Interviewer: What surface of the target does this nanobody cover?

Designer: A largely hydrophobic patch on a polyketide cyclase from Burkholderiales, made up of a helix face, neighbouring strands and a loop. Every structure and change in binding discussed here is computed rather than measured.

Interviewer: The target sequence is: MPDSRRSYFYRNDREIPKLAHIEESIHIAVPPMVIDQIWSEVDRWHLWDPDTKQARLNGPFAAGTQGRIVPNKGMGIPMVVTERTAGRSFTVEGYIPLFRIHFEHTVAAVDGGAEVVHRVWFTGALAFLFGPGVAKQVRHGLPKTMRSLKAYAEKRHAALHDGEVDGAKATIA

The starting nanobody is: QLQLVESGGGLVQAGGSMRLSCAASRNILGYVVGWHRQAPGKQRELVAKILLVMTEYADSVKGRFTISRDNTKNTVYLQMNSLKVEDTAVYYCAANYFMSDKEYWGQGTQVTVSS

The predicted pose of the binder on its target:
Amino acid sequence: MPDSRRSYFYRNDREIPKLAHIEESIHIAVPPMVIDQIWSEVDRWHLWDPDTKQARLNGPFAAGTQGRIVPNKGMGIPMVVTERTAGRSFTVEGYIPLFRIHFEHTVAAVDGGAEVVHRVWFTGALAFLFGPGVAKQVRHGLPKTMRSLKAYAEKRHAALHDGEVDGAKATIA
Amino acid sequence: QLQLVESGGGLVQAGGSMRLSCAASRNILGYVVGWHRQAPGKQRELVAKILLVMTEYADSVKGRFTISRDNTKNTVYLQMNSLKVEDTAVYYCAANYFMSDKEYWGQGTQVTVSS
């Protein structure tokens, strides 16, 4: 089996060519469940994603649920959850006419915490026009987002461990 | 580098119409282009944005203002109808490439609506 990151790039879009595949990973010293809980709080994404002003789902955090993401700079766009596996992954698709951006997120347990991987790719008829420019911006910004998530998650985990451990049953519920 | 030049501002009577233009120095396909305004003593506010055919408007201008673009001229327009005295402001064109933090701003054009 070649690189598992390579199989992710072709899993959902085998019949549709992908333009630009960006991947970043980071080790975060928290259990994977902490990351998954942070992801599920979509209305709080602005607290750790420096590029997001507002994000919202019009229903549960599950495949098929539609919503909206508003970047700090630029235009708000509709989004849809295309994949959700509790405790492991989710994917959202932000879309404009003829151009779609796929944001895949995975977490796995590793020694000392969690490995978090974010993957971004593009589809649609205008991907040849927009893809290279957007990919350049994402390659610049995604490492910053990953470091911000790490800082947020580790601070939150320390707070839950110290002061809210008795109330941390909400992370299990 | 992207340069933006606004034009079309001036004096107009309440109830009148005016069209602002924002000329870009290069192709703006892939850019979110918007109009912002700042009245004296007020904070700058978004008026309208356009990306491809997608548009957004501030509630205060919906139904009266229309943003549009002409990609062959690298120009974005703001058609302002049914103007009110409270629309008086300096109007700025701003742009950023989709998902980019880098913003480009024009110098502004004055719109004055008299009663």

Numbering runs sequentially along each chain, not by an antibody scheme. What does L52Y+M54F+E56L do to the binder?

Designer: In CDR2, Leu52 touches the target's Ile96 and Phe130, and Met54 lies against its Met75, Ile77, Ile96 and Pro97. Binder Glu56 forms a salt bridge with target Arg68, touches Met75 and hydrogen-bonds to the Gly76 backbone. Predicted affinity is far lower, with no reliable pose. Leucine cannot make those polar contacts, though the bulkier rings may also contribute.

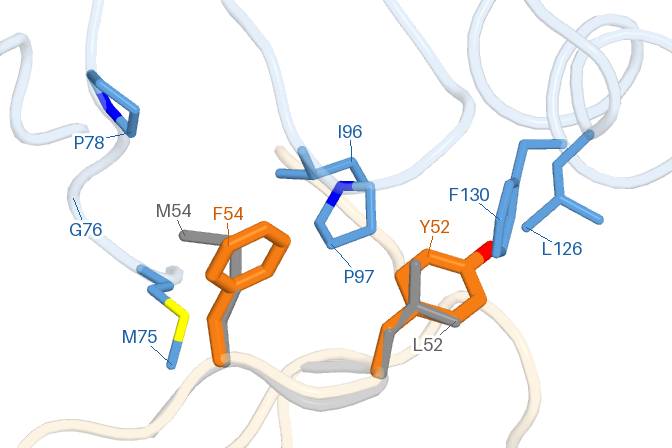
M54F and L52Y are overlaid on the earlier pose near target Met75, Ile96 and Phe130, with old side chains gray, new ones orange and target residues blue. These views use one predicted model apiece and draw its polar contacts as dashes; the text counts only contacts that most of the models share.

Interviewer: What about E56T+M99W?

Designer: Glu56 pairs with target Arg68, and Met99, in CDR3, rests on target Val134. The predicted effect is negative. The mutant's placement is uncertain, so losing the salt bridge and crowding by tryptophan are only possible explanations.

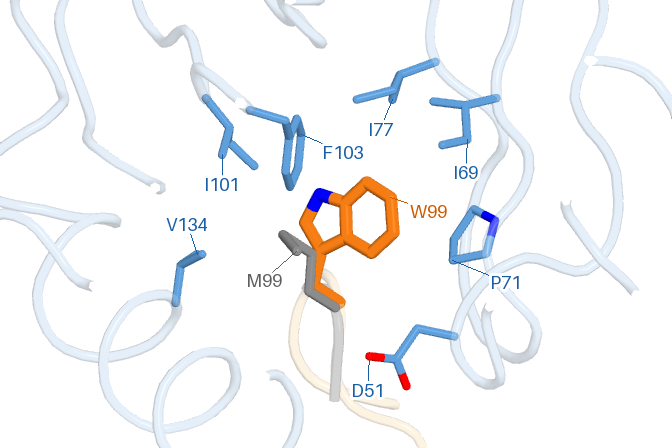
M99W is shown with target Ile77, Ile101, Phe103 and Val134.

Interviewer: And L51V+M54Y?

Designer: Both original CDR2 side chains contact target Met75 and Ile96. This mutant is expected to be a much weaker binder, and has no dependable pose. Valine may fall short of the surface, or tyrosine may fit poorly where flexible methionine sits.

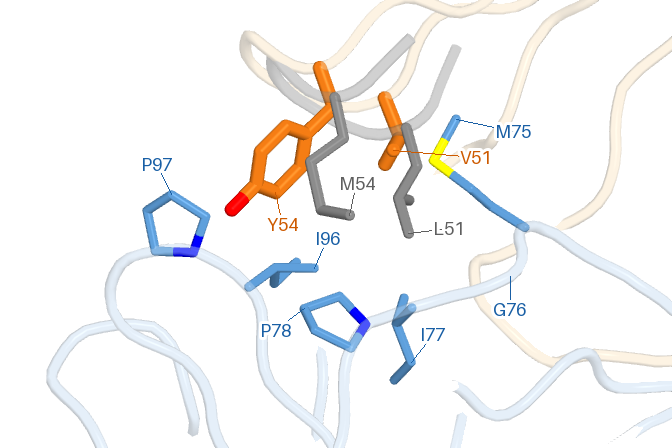
M54Y and L51V appear beside target Met75, Ile77 and Ile96.

Interviewer: How does F98I+E103W fare?

Designer: In CDR3, Phe98 nestles against target Phe99, Ile101 and Val134, while Glu103 only grazes target Lys73. Predicted affinity decreases sharply. The new contacts are unclear, but isoleucine may fill that hydrophobic spot less well than a ring.

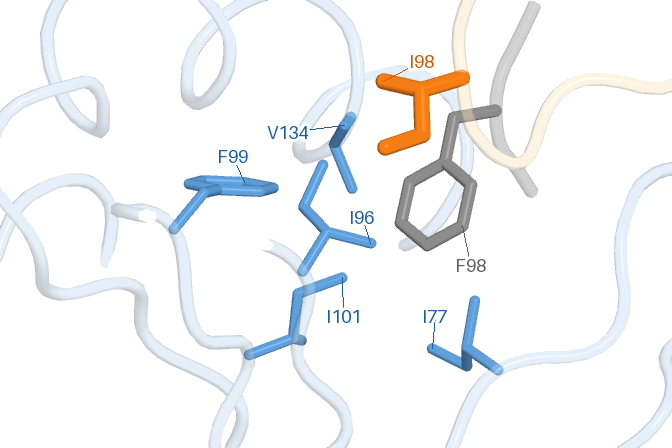
F98I is shown among target Phe99, Ile101 and Val134.

Interviewer: What happens with Y97N+E103Y?

Designer: CDR3's Tyr97 lies over Gly133 of the target helix, and Glu103 is at the rim. The pair is predicted to be strongly deleterious. No trustworthy pose emerges; small, polar asparagine plausibly leaves the helix uncovered.

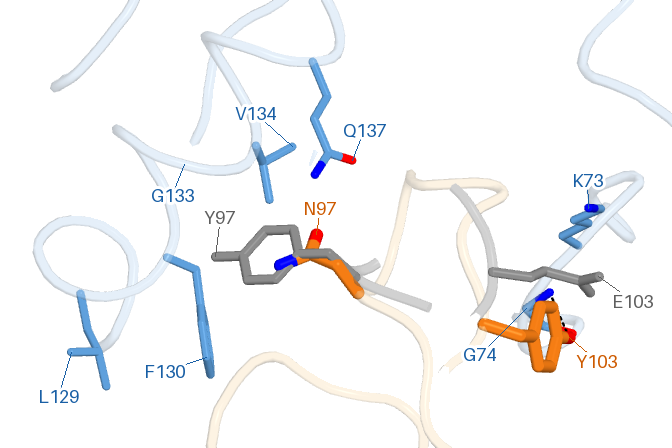
Y97N and E103Y are drawn with target Lys73, Phe130 and Gly133.

Interviewer: And L52K+F98S?

Designer: Leu52 meets target Ile96 and Phe130, and Phe98 sits in the patch around target Phe99. Predicted affinity is much lower, without a clear binding mode. Charged lysine and small serine are probably poor partners for these nonpolar surfaces.

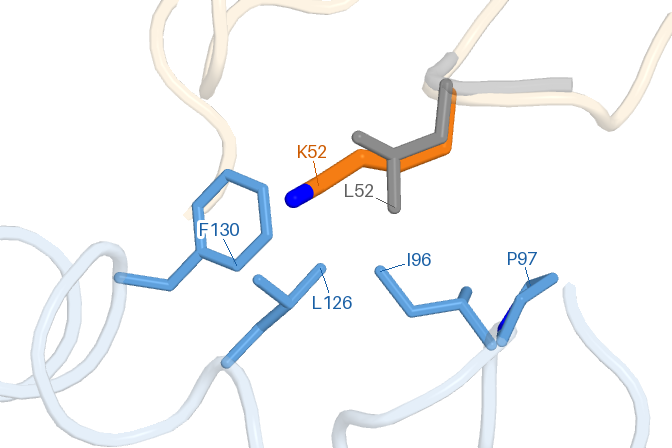
L52K is overlaid on the earlier pose beside target Ile96 and Phe130.

Interviewer: What does L29F+F98R do?

Designer: Leu29, in CDR1, touches target Leu129, and Phe98 occupies the same hydrophobic patch. The predicted effect is strongly negative, and the pose is unresolved. Burying arginine's charge there could be costly.

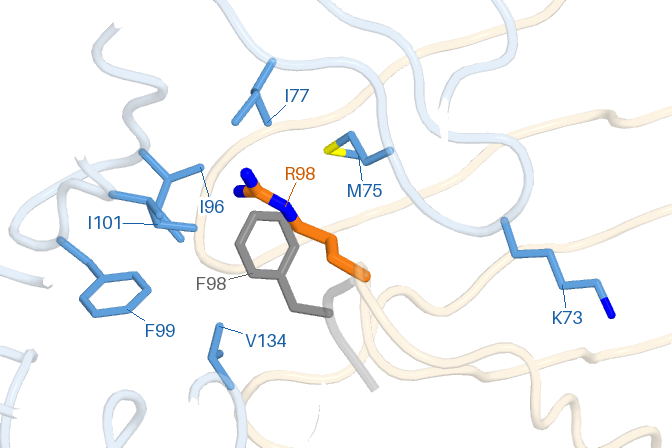
F98R is overlaid on the earlier pose among target Phe99, Ile101 and Val134.

Interviewer: What about L29F+Y97F?

Designer: Leu29 and Tyr97 meet the target helix at Leu129 and Gly133, respectively. Predicted affinity increases, and this mutant becomes the running best. Phe29 reaches target Leu126 as well as Leu129, and Phe97 settles against target Leu129 and Phe130, although binder Leu52 loses touch with target Ile96. Nonpolar rings seem to suit this face, but neither mutation can take sole credit. Since Phe29 is accommodated here, arginine is the likelier problem in the previous mutant.

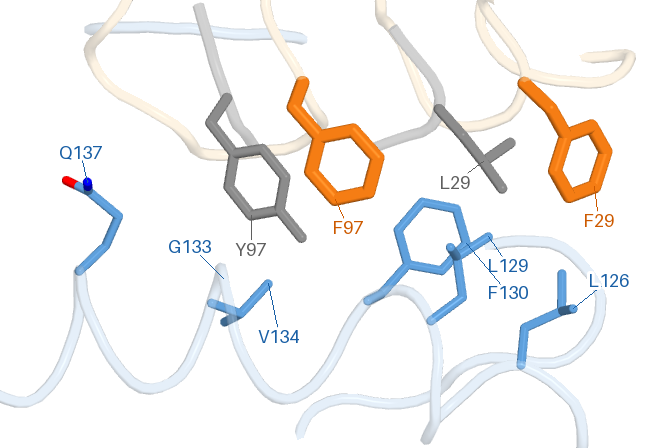
Y97F and L29F are shown with target Leu126, Leu129 and Phe130.

Interviewer: On that background, what does M99D+D101S do?

Designer: Met99 now contacts target Ile101 and Val134, while binder Asp101 skims target Lys73 and Gln137. The mutant is expected to be a far weaker binder. It cannot be placed reliably, but a carboxylate beside hydrophobic residues would probably be hard to strip of water.

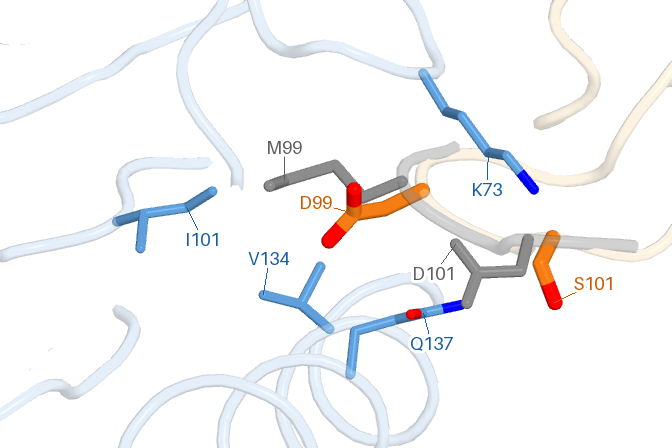
M99D and D101S appear near target Lys73, Ile101, Val134 and Gln137.

Interviewer: And V32I+L51F+M99G?

Designer: CDR1's Val32 touches target Met75, Leu51 touches target Met75 and Ile96, and Met99 touches target Ile101 and Val134. The combination is predicted to be beneficial, so all three mutations join the running best.

Ile32 covers target Gly74 and Met75, and Phe51 keeps leucine's partners. The Gly99 backbone and binder Asp101 now hydrogen-bond to target Gln137. Leu52 regains target Ile96, while it and Met54 lose target Pro97. Larger side chains may fill space around the target loop, and glycine may let CDR3 approach the helix, but their shares cannot be separated.

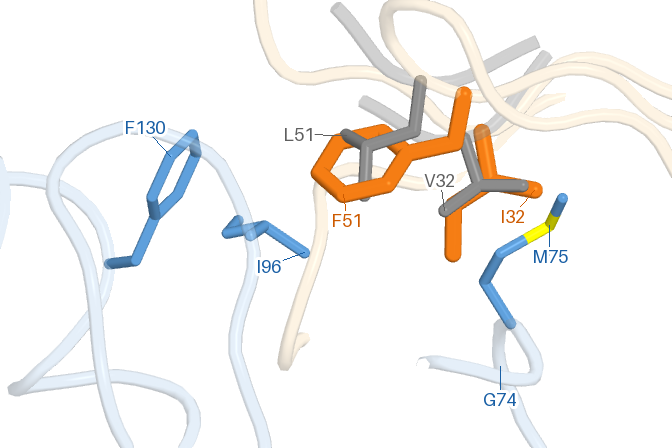
L51F and V32I are drawn with target Gly74, Met75, Ile96 and Phe130.

Interviewer: How does G30D+M54V+G99M fare?

Designer: Gly30, in CDR1, brushes target Phe130, Met54 rests on target Met75 and Ile77, and Gly99 bonds to target Gln137. Predicted affinity decreases greatly, leaving no credible pose. Methionine at 99 is compatible with the earlier poses, so the added charge or shorter valine may matter too.

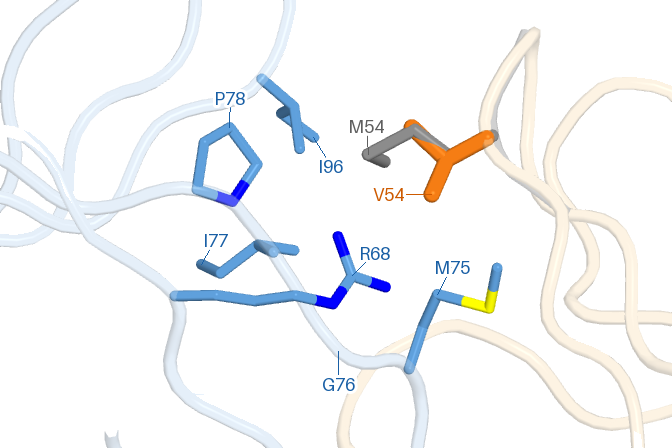
M54V is overlaid on the earlier pose near target Met75, Ile77 and Pro78.

Interviewer: What happens with F29S+F51R?

Designer: Phe29 lies on target Leu129, and Phe51 on target Met75 and Ile96. The pair is predicted to be roughly neutral, and the running best stays. The pose differs, however: Ser29 hydrogen-bonds to target Trp121, and Arg51 just reaches target Asn12 and Ile16. That says little about whether the original site tolerates these polar residues.

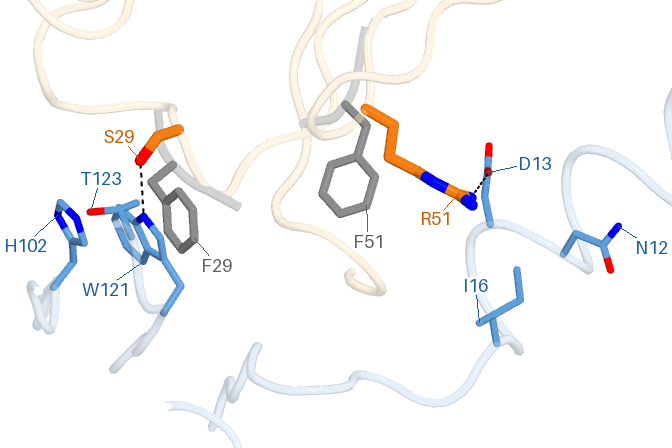
F51R and F29S are shown near target Asn12, Ile16 and Trp121, with the old binder overlaid on the new pose.

Interviewer: What about I32R+F51K+F98W?

Designer: Ile32 and Phe51 both contact target Met75, while Phe98 now meets target Phe99, Phe130 and Val134. The predicted effect is very negative, and the geometry is uncertain. Positive charges near methionine, an oversized ring, or both could be responsible.

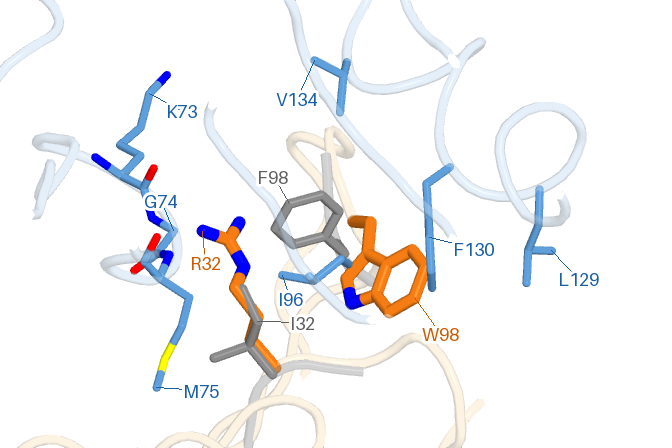
F98W and I32R are overlaid on the earlier pose near target Met75, Phe130 and Val134.

Interviewer: And E56I+G99Q?

Designer: Glu56 holds target Arg68 and the Gly76 backbone, and Gly99 bonds to target Gln137. Predicted affinity is far lower, with no convincing pose. Isoleucine cannot replace glutamate's polar contacts, and glutamine may disfavor the backbone shape that glycine allows.

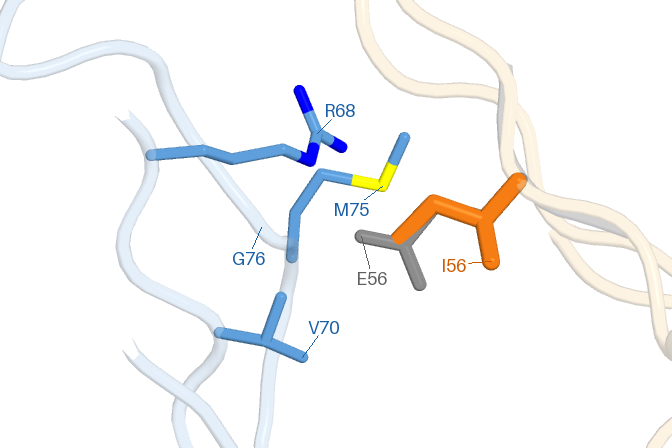
E56I is overlaid on the earlier pose beside target Arg68, Met75 and Gly76.

Interviewer: What does M54L+S100G do?

Designer: Met54 contacts target Met75 and Ile77, and CDR3's Ser100 lightly touches target Gln137. Predicted affinity is higher, and both mutations are kept. Leu54 retains those partners and adds target Pro78, while Gly100 remains marginal. Leucine's shape may suit the strand, though glycine could help in ways the contacts do not show.

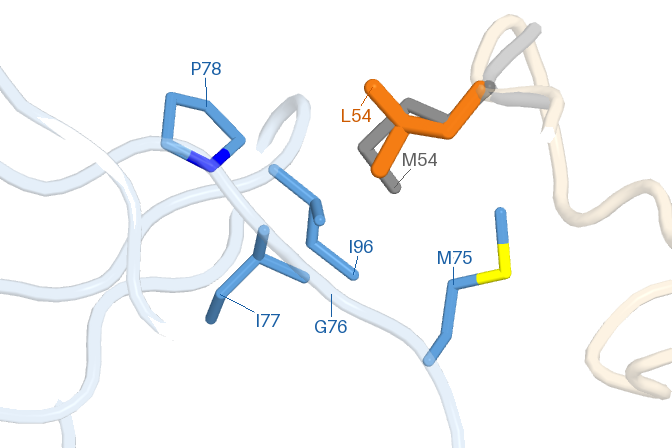
M54L is shown with target Met75, Ile77 and Pro78.

Interviewer: Which design is best overall?

Designer: The one carrying L29F+V32I+L51F+M54L+Y97F+M99G+S100G. It is expected to be a far stronger binder than the start, with moderate confidence in its modelled interface.

Its sequence is: QLQLVESGGGLVQAGGSMRLSCAASRNIFGYIVGWHRQAPGKQRELVAKIFLVLTEYADSVKGRFTISRDNTKNTVYLQMNSLKVEDTAVYYCAANFFGGDKEYWGQGTQVTVSS

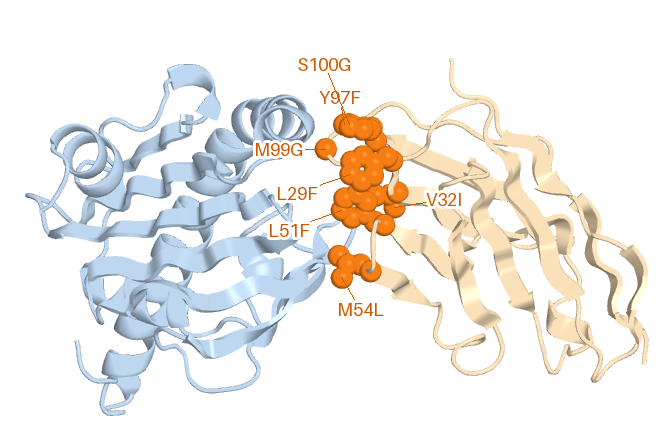
The whole final complex shows the target in pale blue, the binder in pale orange and side chains that differ from the start as orange spheres.

Interviewer: So what does this target want from a binder?

Designer: The predictions favor hydrophobic cover with polar anchors. On the binder, Phe29 and Phe97 cover the target helix around Leu129, and Phe98 sits against target Phe99, Phe130 and Val134. Binder Ile32, Phe51 and Leu54 surround target Met75, with Leu52 on target Ile96.

The favored anchors are binder Glu56 to target Arg68 and Gly76, binder Lys49 to the target's Gly74 backbone, and binder Gly99 and Asp101 to target Gln137.

The predictions disfavor replacing binder Glu56 or Phe98, putting a ring or valine at 54, and bringing charge into the hydrophobic contacts. Because every mutant combines mutations, these preferences for individual positions remain inferences.